# A minibinder against prefoldin subunit 5

The target was prefoldin subunit 5 from Chelicerata, and the binder a 63-residue, three-helix design. Structures were modelled, and computation, not experiment, decided whether each change strengthened, weakened or maintained binding.

Target: MAGENVTTVDLSELPLPRLTQIKQELDTQVEIFGSSLQQLKIAQKKYGDSKECVERMQNMKEGNSLLVPLTDSMYVPGELDETKKVLIDIGTGYYVEKEIPDAIDYFKRKVKFVTTQIEKVQQIMKDKLIAREVVIETMESKIQATLAAQQASVAAAKS

Starting design: MSVREKIKELFKKYEKRLRENPDKPEEIFAEFERDLKELMKREGVSDISGFIVPYLIFFAQVL

Predicted starting complex, target first:
């Protein structure tokens, strides 16, 4: 979902106030995507840690008693004598009970999904930053052209 | 219906589907992306950055 509109616009035809507005819009977008990227990285770590915890649970001996929180999204019954199961917070206040192999698969899918979204957001941010640099370069070129024209006008008036 | 209204309706549709199928949101997200790209192509919209942010925040709540 990378934006294409900035690369197809002839920025050199736009006045400086318009270019300044476009730069400000790009700055705002980069900030918003940066915040989203941080949230995705936190989720990626959370799901990865949960996957590791469940993988370790496959080797635990039965007979431990207690309801133990493993992560913000995952709890285990304190006694696992009959089956090894975990409760997973799937968002919106709902919990799903899963057997250990199914829980590992769930967290593996979540890590993969979040990793894919991180890559998409990183690409969008890269594209926005490239567009921002083009806008800045265009603004600088216009400022130099304006200065040169002003100097030429002053020189002509003196002649 | 305006393009902005059509996009809002698309968000509502997929928000409902996510609530009904919260176990596997990855498939729902892929379908949403496909439908959004198709809608934008039909309506001639080339920059969807302003519409993606609410969607990412929504999916972060599921994560």
């Amino acid at each position: 979902m990378a934006g294409e509109n900035v690369t197809t616009v002839d920025l050199s035809e736009l006045p400086l106030p318009r270019l300044t507005q476009i730069k400000q819009e790009l700055d705002t977008q980069v900030e918003i995507f940066g915040s989203s990227l941080q949230q995705l990285k936190i989720a990626q770590k959370k799901y990865g840690d949960s996957k590791e915890c469940v993988e370790r649970m496959q080797n635990m001996k039965e007979g431990n008693s207690l309801l133990v929180p493993l992560t913000d999204s995952m709890y285990v019954p304190g006694e696992l004598d009959e089956t090894k199961k975990v409760l997973i917070d799937i968002g919106t206040g709902y919990y799903v009970e899963k057997e250990i192999p199914d829980a590992i698969d769930y967290f593996k899918r979540k890590v993969k999904f979040v990793t894919t979204q991180i890559e998409k957001v990183q690409q969008i941010m890269k594209d926005k930053l490239i567009a921002r640099e083009v806008v800045i370069e265009t603004m600088e070129s216009k400022i130099q052209a304006t200065l040169a024209a002003q100097q030429a006008s002053v020189a002509a008036a003196k002649s | 219906m305006s393009v902005r209204e059509k996009i809002k309706e698309l968000f509502k549709k997929y928000e409902k589907r996510l609530r009904e199928n919260p176990d596997k949101p990855e498939e729902i997200f892929a379908e949403f992306e496909r439908d959004l790209k198709e809608l934008m192509k039909r309506e001639g919209v080339s920059d969807i950055s302003g519409f993606i942010v609410p969607y990412l925040i929504f999916f972060a709540q599921v994560l």

The binder lay mainly against the target's helices. Its helix 2 and Phe59 surrounded target Phe113, while Ser49 and Val53 in helix 3 met target Phe33. Binder Asp23, Glu33 and Asp47 formed salt bridges with target Lys98, Lys120 and Lys128, respectively. Each variant was compared with the parent sequence, the best design up to that point.

## The face along target Phe113

F29I/E33K altered helix 2, where Phe29 had rested on target Phe113 and Gln117, and Glu33 had paired with target Lys120. The mutant was predicted to bind less avidly than the parent sequence. No reliable pose emerged; facing lysine with lysine may have been repulsive.

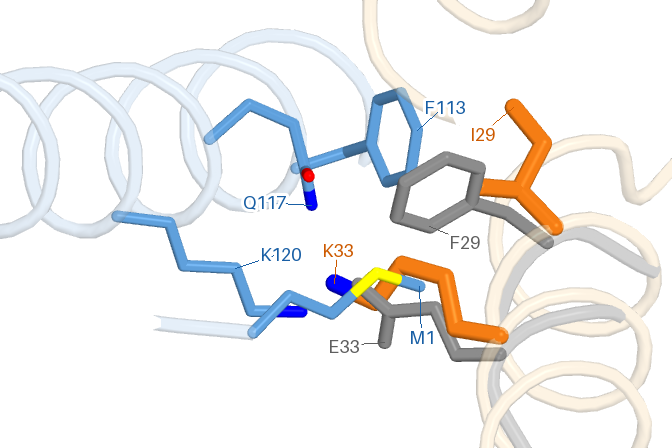
F29I/E33K overlaid on the earlier pose near target Phe113, Gln117 and Lys120, with old side chains gray, new ones orange and target residues blue. The close-ups each come from a single predicted structure, whose polar contacts are dashed; a bond that most other predictions lack is treated as absent in the text.

F29L/F59D removed both binder phenylalanines that lay against target Phe113. In the model, this appeared detrimental to binding. The complex was left uncertain, perhaps because aspartate brought charge into a nonpolar contact.

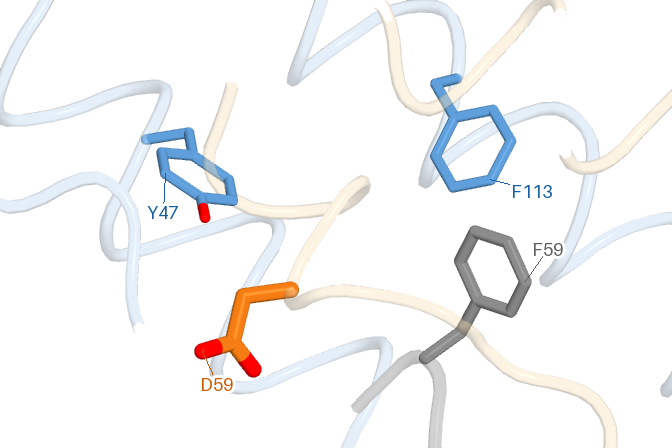
F59D overlaid on the earlier pose near target Tyr47 and Phe113.

## Helix 3, the tail and their neighbors

I52V/L63I changed Ile52, which had no lasting target contact, and the terminal Leu63, which had touched target Tyr47, Phe113 and Val114. Its computed performance was on par with the parent sequence, which was retained. The pose shifted and Ile63 settled on target Ile90 and Tyr106, suggesting that the tail had an alternative resting place.

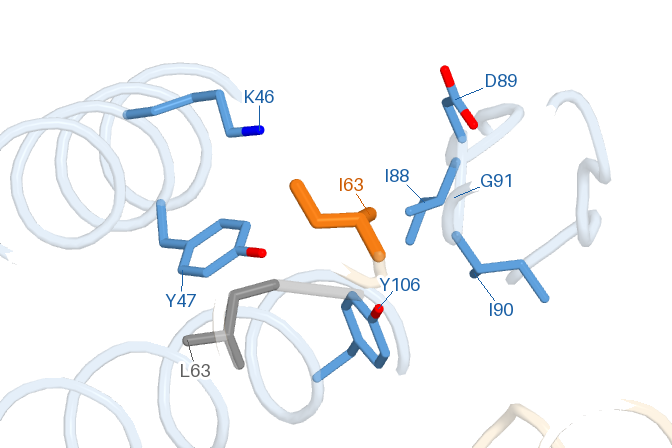
L63I near target Tyr47, Ile90 and Tyr106, with the old binder overlaid on the new pose.

F59H/L63S put polar side chains where Phe59 and Leu63 had covered target Phe113. Modelled with the target, the variant was seemingly a weaker binder. It found no dependable placement, plausibly for lack of hydrophobic surface.

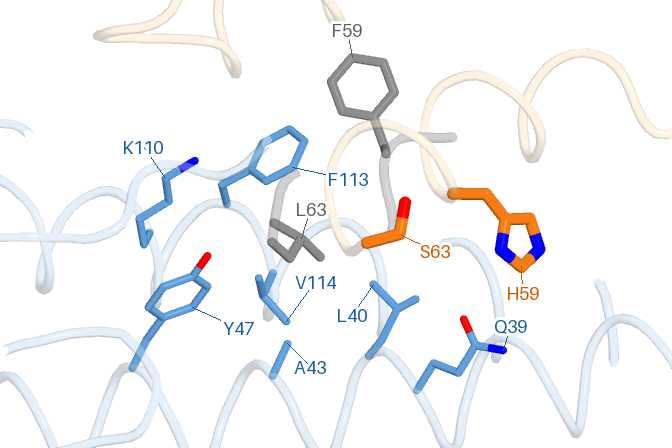
F59H/L63S overlaid on the earlier pose near target Tyr47, Phe113 and Val114.

E26V/S49E replaced Glu26, which had leaned on target Phe113, and Ser49, which had touched target Phe33 and hydrogen-bonded to target Lys128. Binding was expected to be less avid. With no trustworthy pose, losing one glutamate could not be separated from crowding by the other.

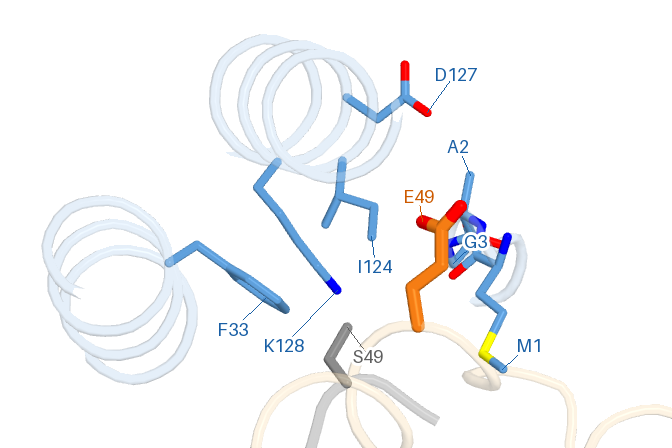
S49E overlaid on the earlier pose near target Phe33, Ile124 and Lys128.

I52L/F59K combined a conservative change at the noncontacting Ile52 with a charge at Phe59, the partner of target Phe113. The pair appeared harmful to predicted binding. Docking became uncertain, with lysine, a poor substitute for an aromatic ring, the likelier cause.

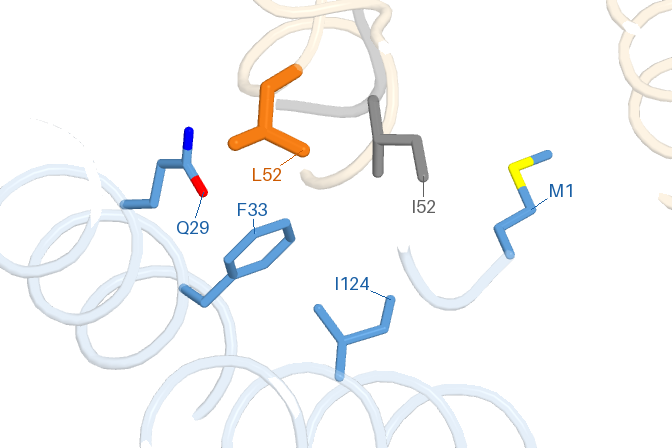
I52L overlaid on the earlier pose near target Phe33 and Ile124.

F29I/D47Q/L63V shrank Phe29 and Leu63, both on target Phe113, and neutralized Asp47, which had paired with target Lys128. The variant performed worse than the parent sequence in the calculation. No convincing complex formed, possibly because packing and charge pairing were reduced together.

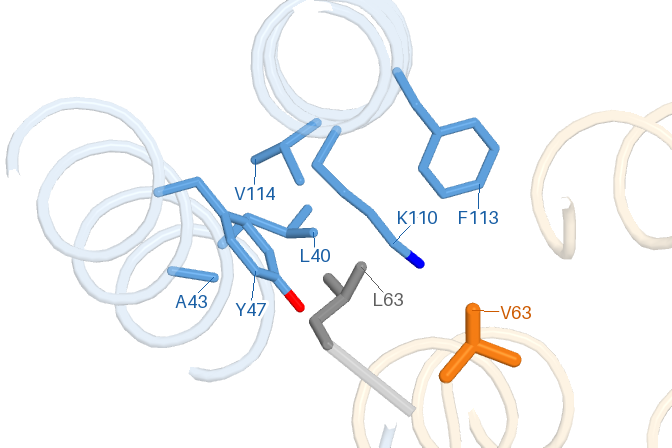
L63V overlaid on the earlier pose near target Tyr47, Phe113 and Val114.

## The loop before helix 2 and the helical faces

D23F replaced the loop aspartate that had bridged to target Lys98. As modelled, it was seemingly no different as a binder, and it was not kept. Phe23 lay on target Val96 and Lys98 and made a backbone hydrogen bond to target Arg109, so packing may have offset the lost salt bridge.

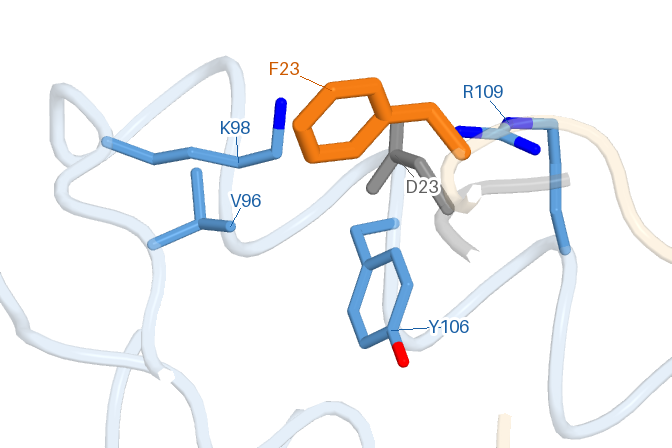
D23F among target Val96, Lys98, Tyr106 and Arg109.

K8E/G50I changed Lys8 in helix 1 and Gly50 in helix 3, neither in steady contact with the target. The mutant was expected to bind more avidly and became the parent sequence. Glu8 remained uninvolved, whereas Ile50 reached target Gln29. Binder Ser49 also met target Ile124, and Phe59 and Ala60 gained backbone hydrogen bonds to target Lys110 and Tyr47. Added surface at position 50 was the likelier explanation, though neither replacement was tested alone.

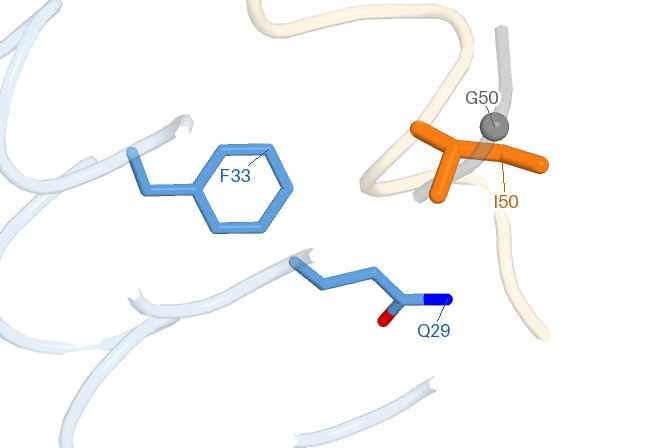
G50I beside target Gln29 and Phe33.

D23M/F29I/F59A removed the salt bridge from Asp23 to target Lys98 and both rings on target Phe113. It appeared unfavorable for computed binding. Met23 touched target Tyr106 and Ile29 still reached target Phe113, but Ala59 only grazed that ring, and binder Glu26 lost a salt bridge to target Arg109. Thinner packing and lost charge pairing may both have mattered.

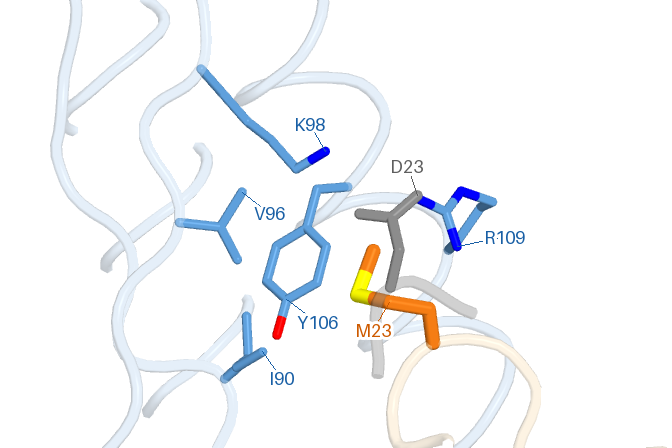
D23M near target Lys98, Tyr106 and Arg109.

V53D introduced an acid in helix 3, where valine had sat on target Phe33. Its predicted performance was far worse than that of the parent sequence. No credible pose remained, probably because a carboxylate pressed against an aromatic face loses water without gaining a partner.

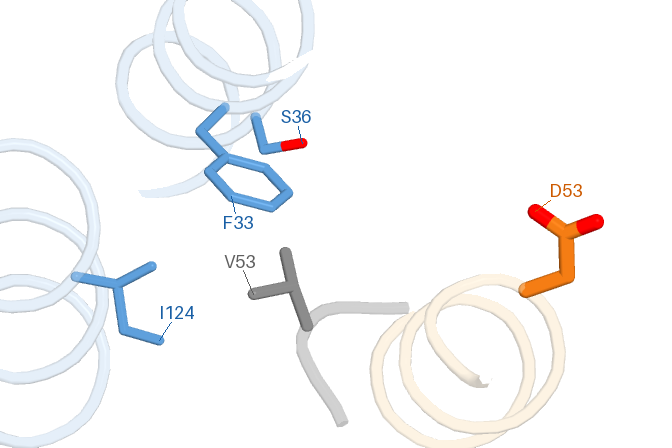
V53D overlaid on the earlier pose near target Phe33, Ser36 and Ile124.

R19E/E33K reversed the charges of Arg19, which had brushed target Tyr94, and Glu33, the partner of target Lys120. The modelled variant was seemingly a much weaker binder. Its placement was unresolved, as with the earlier E33K variant, which again suggested repulsion from target Lys120 without isolating it.

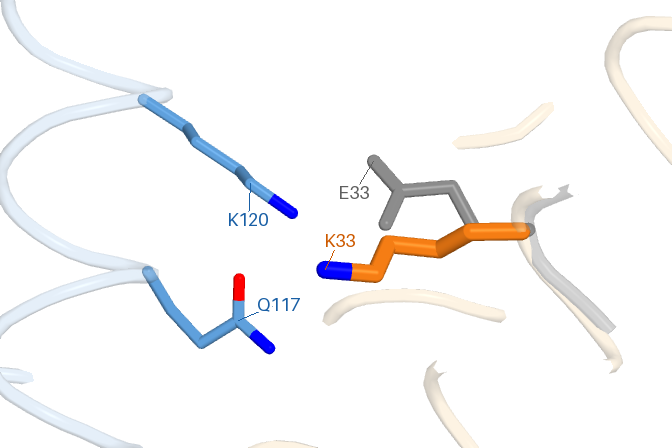
E33K overlaid on the earlier pose near target Gln117 and Lys120.

A60R enlarged Ala60 in helix 3, whose backbone had hydrogen-bonded to target Tyr47. The mutant was predicted to bind far less avidly. The model gave no reliable complex; arginine was probably too bulky here, and positive charge near target Lys110 may have added to the cost.

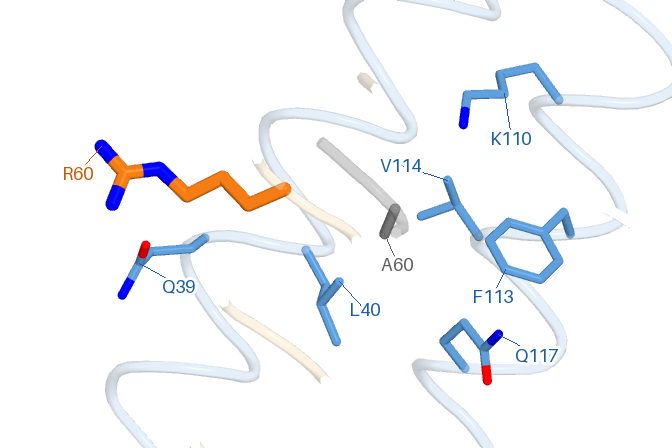
A60R overlaid on the earlier pose near target Leu40, Lys110 and Phe113.

## The C-terminus and the packing of helices 2 and 3

L63P changed the terminal leucine, which in this parent sequence lay on target Ile90 and Tyr106. It appeared beneficial to predicted binding and was carried forward. Pro63 met target Asp89 and Gly91 and kept a backbone hydrogen bond to target Tyr106. Binder Lys24 gained contact with target Arg109, as did Phe29 and Leu56 with target Gln117, while the hydrogen bonds from Phe59, Ala60 and Gln61 were lost. Proline's rigidity may have helped seat the tail, but these mixed changes did not clearly explain the gain.

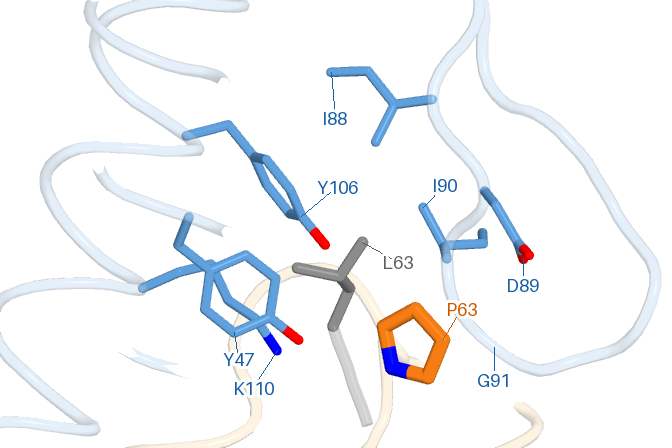
L63P near target Asp89, Ile90, Gly91 and Tyr106.

E26L replaced the helix 2 glutamate that had paired with target Arg109 and rested on target Phe113. The variant performed far worse in the prediction. Leu26 held no steady contact, and binder Asp23 lost its salt bridges to target Lys98 and Arg109. The acid probably anchored this whole region, consistent with the earlier E26V/S49E result.

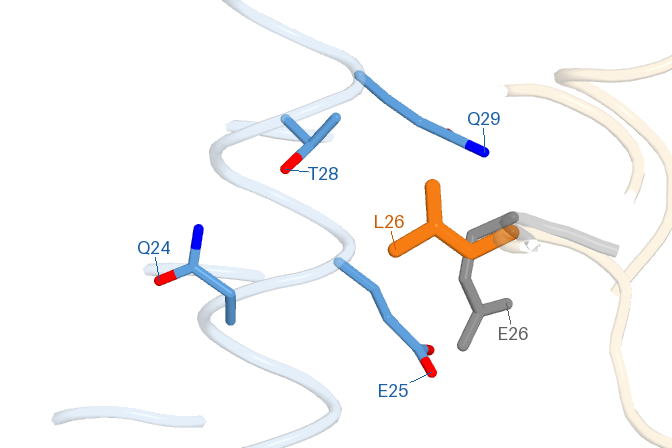
E26L with target Gln24, Glu25, Thr28 and Gln29, the old binder overlaid on the new pose.

P25A/S49G trimmed Pro25, which had skimmed target Lys110 and Phe113, and Ser49, which had contacted target Phe33, Ile124 and Lys128. Modelled in the complex, it was seemingly a stronger binder and became the parent sequence. Both new residues made only glancing contact, but binder Glu26 gained packing on target Arg109 and a salt bridge to target Lys110. Smaller residues may have let the binder settle differently, though their contributions were not separated.

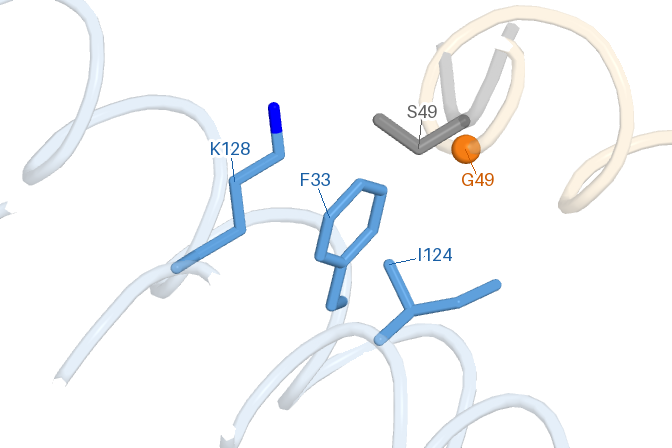
S49G near target Phe33, Ile124 and Lys128.

F59H, on its own, replaced the ring lying on target Phe113. The mutant was expected to bind much less avidly. No dependable pose was found. Histidine is aromatic but smaller and more polar, so this site apparently needed a large nonpolar face, in line with every other replacement tried there.

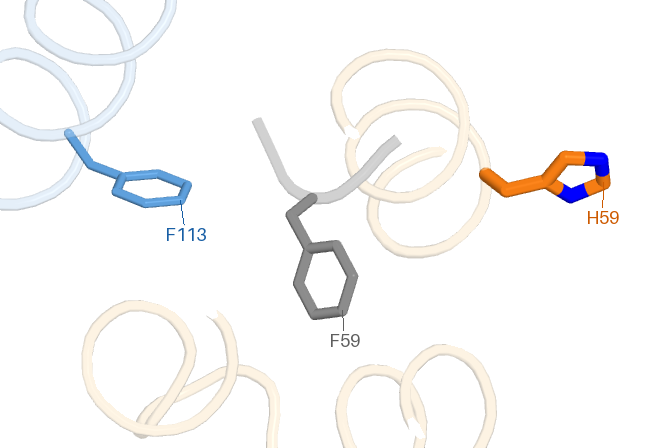
F59H overlaid on the earlier pose beside target Phe113.

K37I/I52L/L56I changed the noncontacting Lys37, Ile52 at the fringe of target Ile124, and Leu56, which had lain on target Gln117 and Lys120. The combination appeared beneficial in the model and was kept. Ile37 and Leu52 had no lasting target contacts, while Ile56 nestled against target Leu40, Gln117 and Val121, and binder Phe29 left target Gln117. A better hydrophobic fit at position 56 was plausible but was not tested alone.

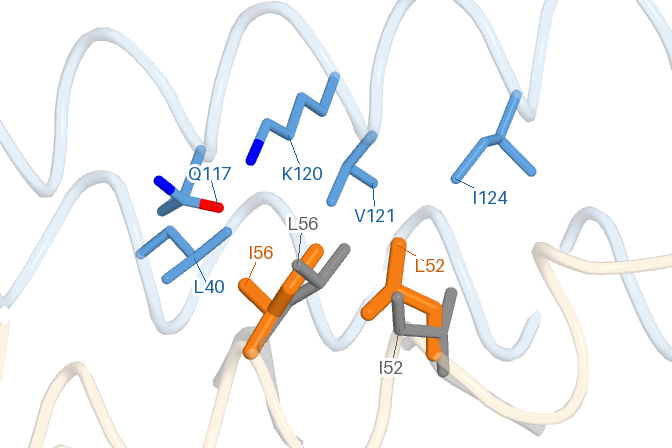
I52L/L56I near target Leu40, Gln117, Val121 and Ile124.

## The interface as a whole

The best design carried K8E/P25A/K37I/S49G/G50I/I52L/L56I/L63P. It was predicted to bind far better than the starting design, with a confidently modelled interface.

Final design: MSVREKIEELFKKYEKRLRENPDKAEEIFAEFERDLIELMKREGVSDIGIFLVPYIIFFAQVP

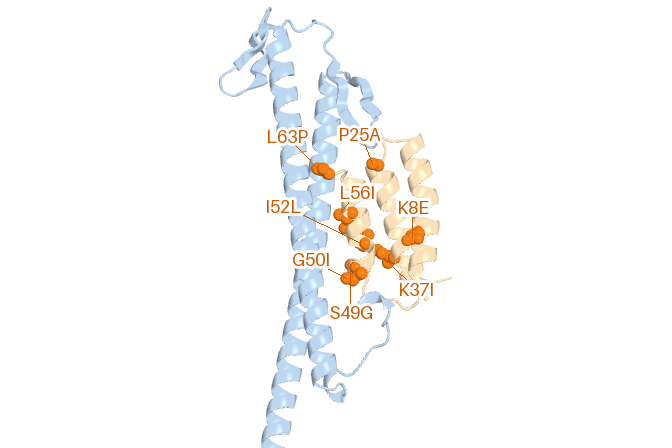
The final complex, with the target pale blue, the binder pale orange and side chains differing from the start as orange spheres.

The predictions favored a nonpolar center bordered by acids. On the binder, single replacements gave the clearest support to Phe59 on target Phe113, hydrophobic Val53 on target Phe33, a small residue at position 60, and acidic Glu26 facing target Arg109 and Lys110. Proline was favored at the C-terminus.

Evidence from combined replacements, and therefore less certain, favored Ile50 on target Gln29, Ile56 on target Leu40 and Val121, small residues at positions 25 and 49, Phe29 on target Phe113, and Glu33 and Asp47 opposite target Lys120 and Lys128. Position 23 accepted either aspartate or phenylalanine.

The predictions argued against polar or small side chains at binder position 59, an acid at 53, a bulky cation at 60, hydrophobic replacements for Glu26 and, probably, lysine at 33.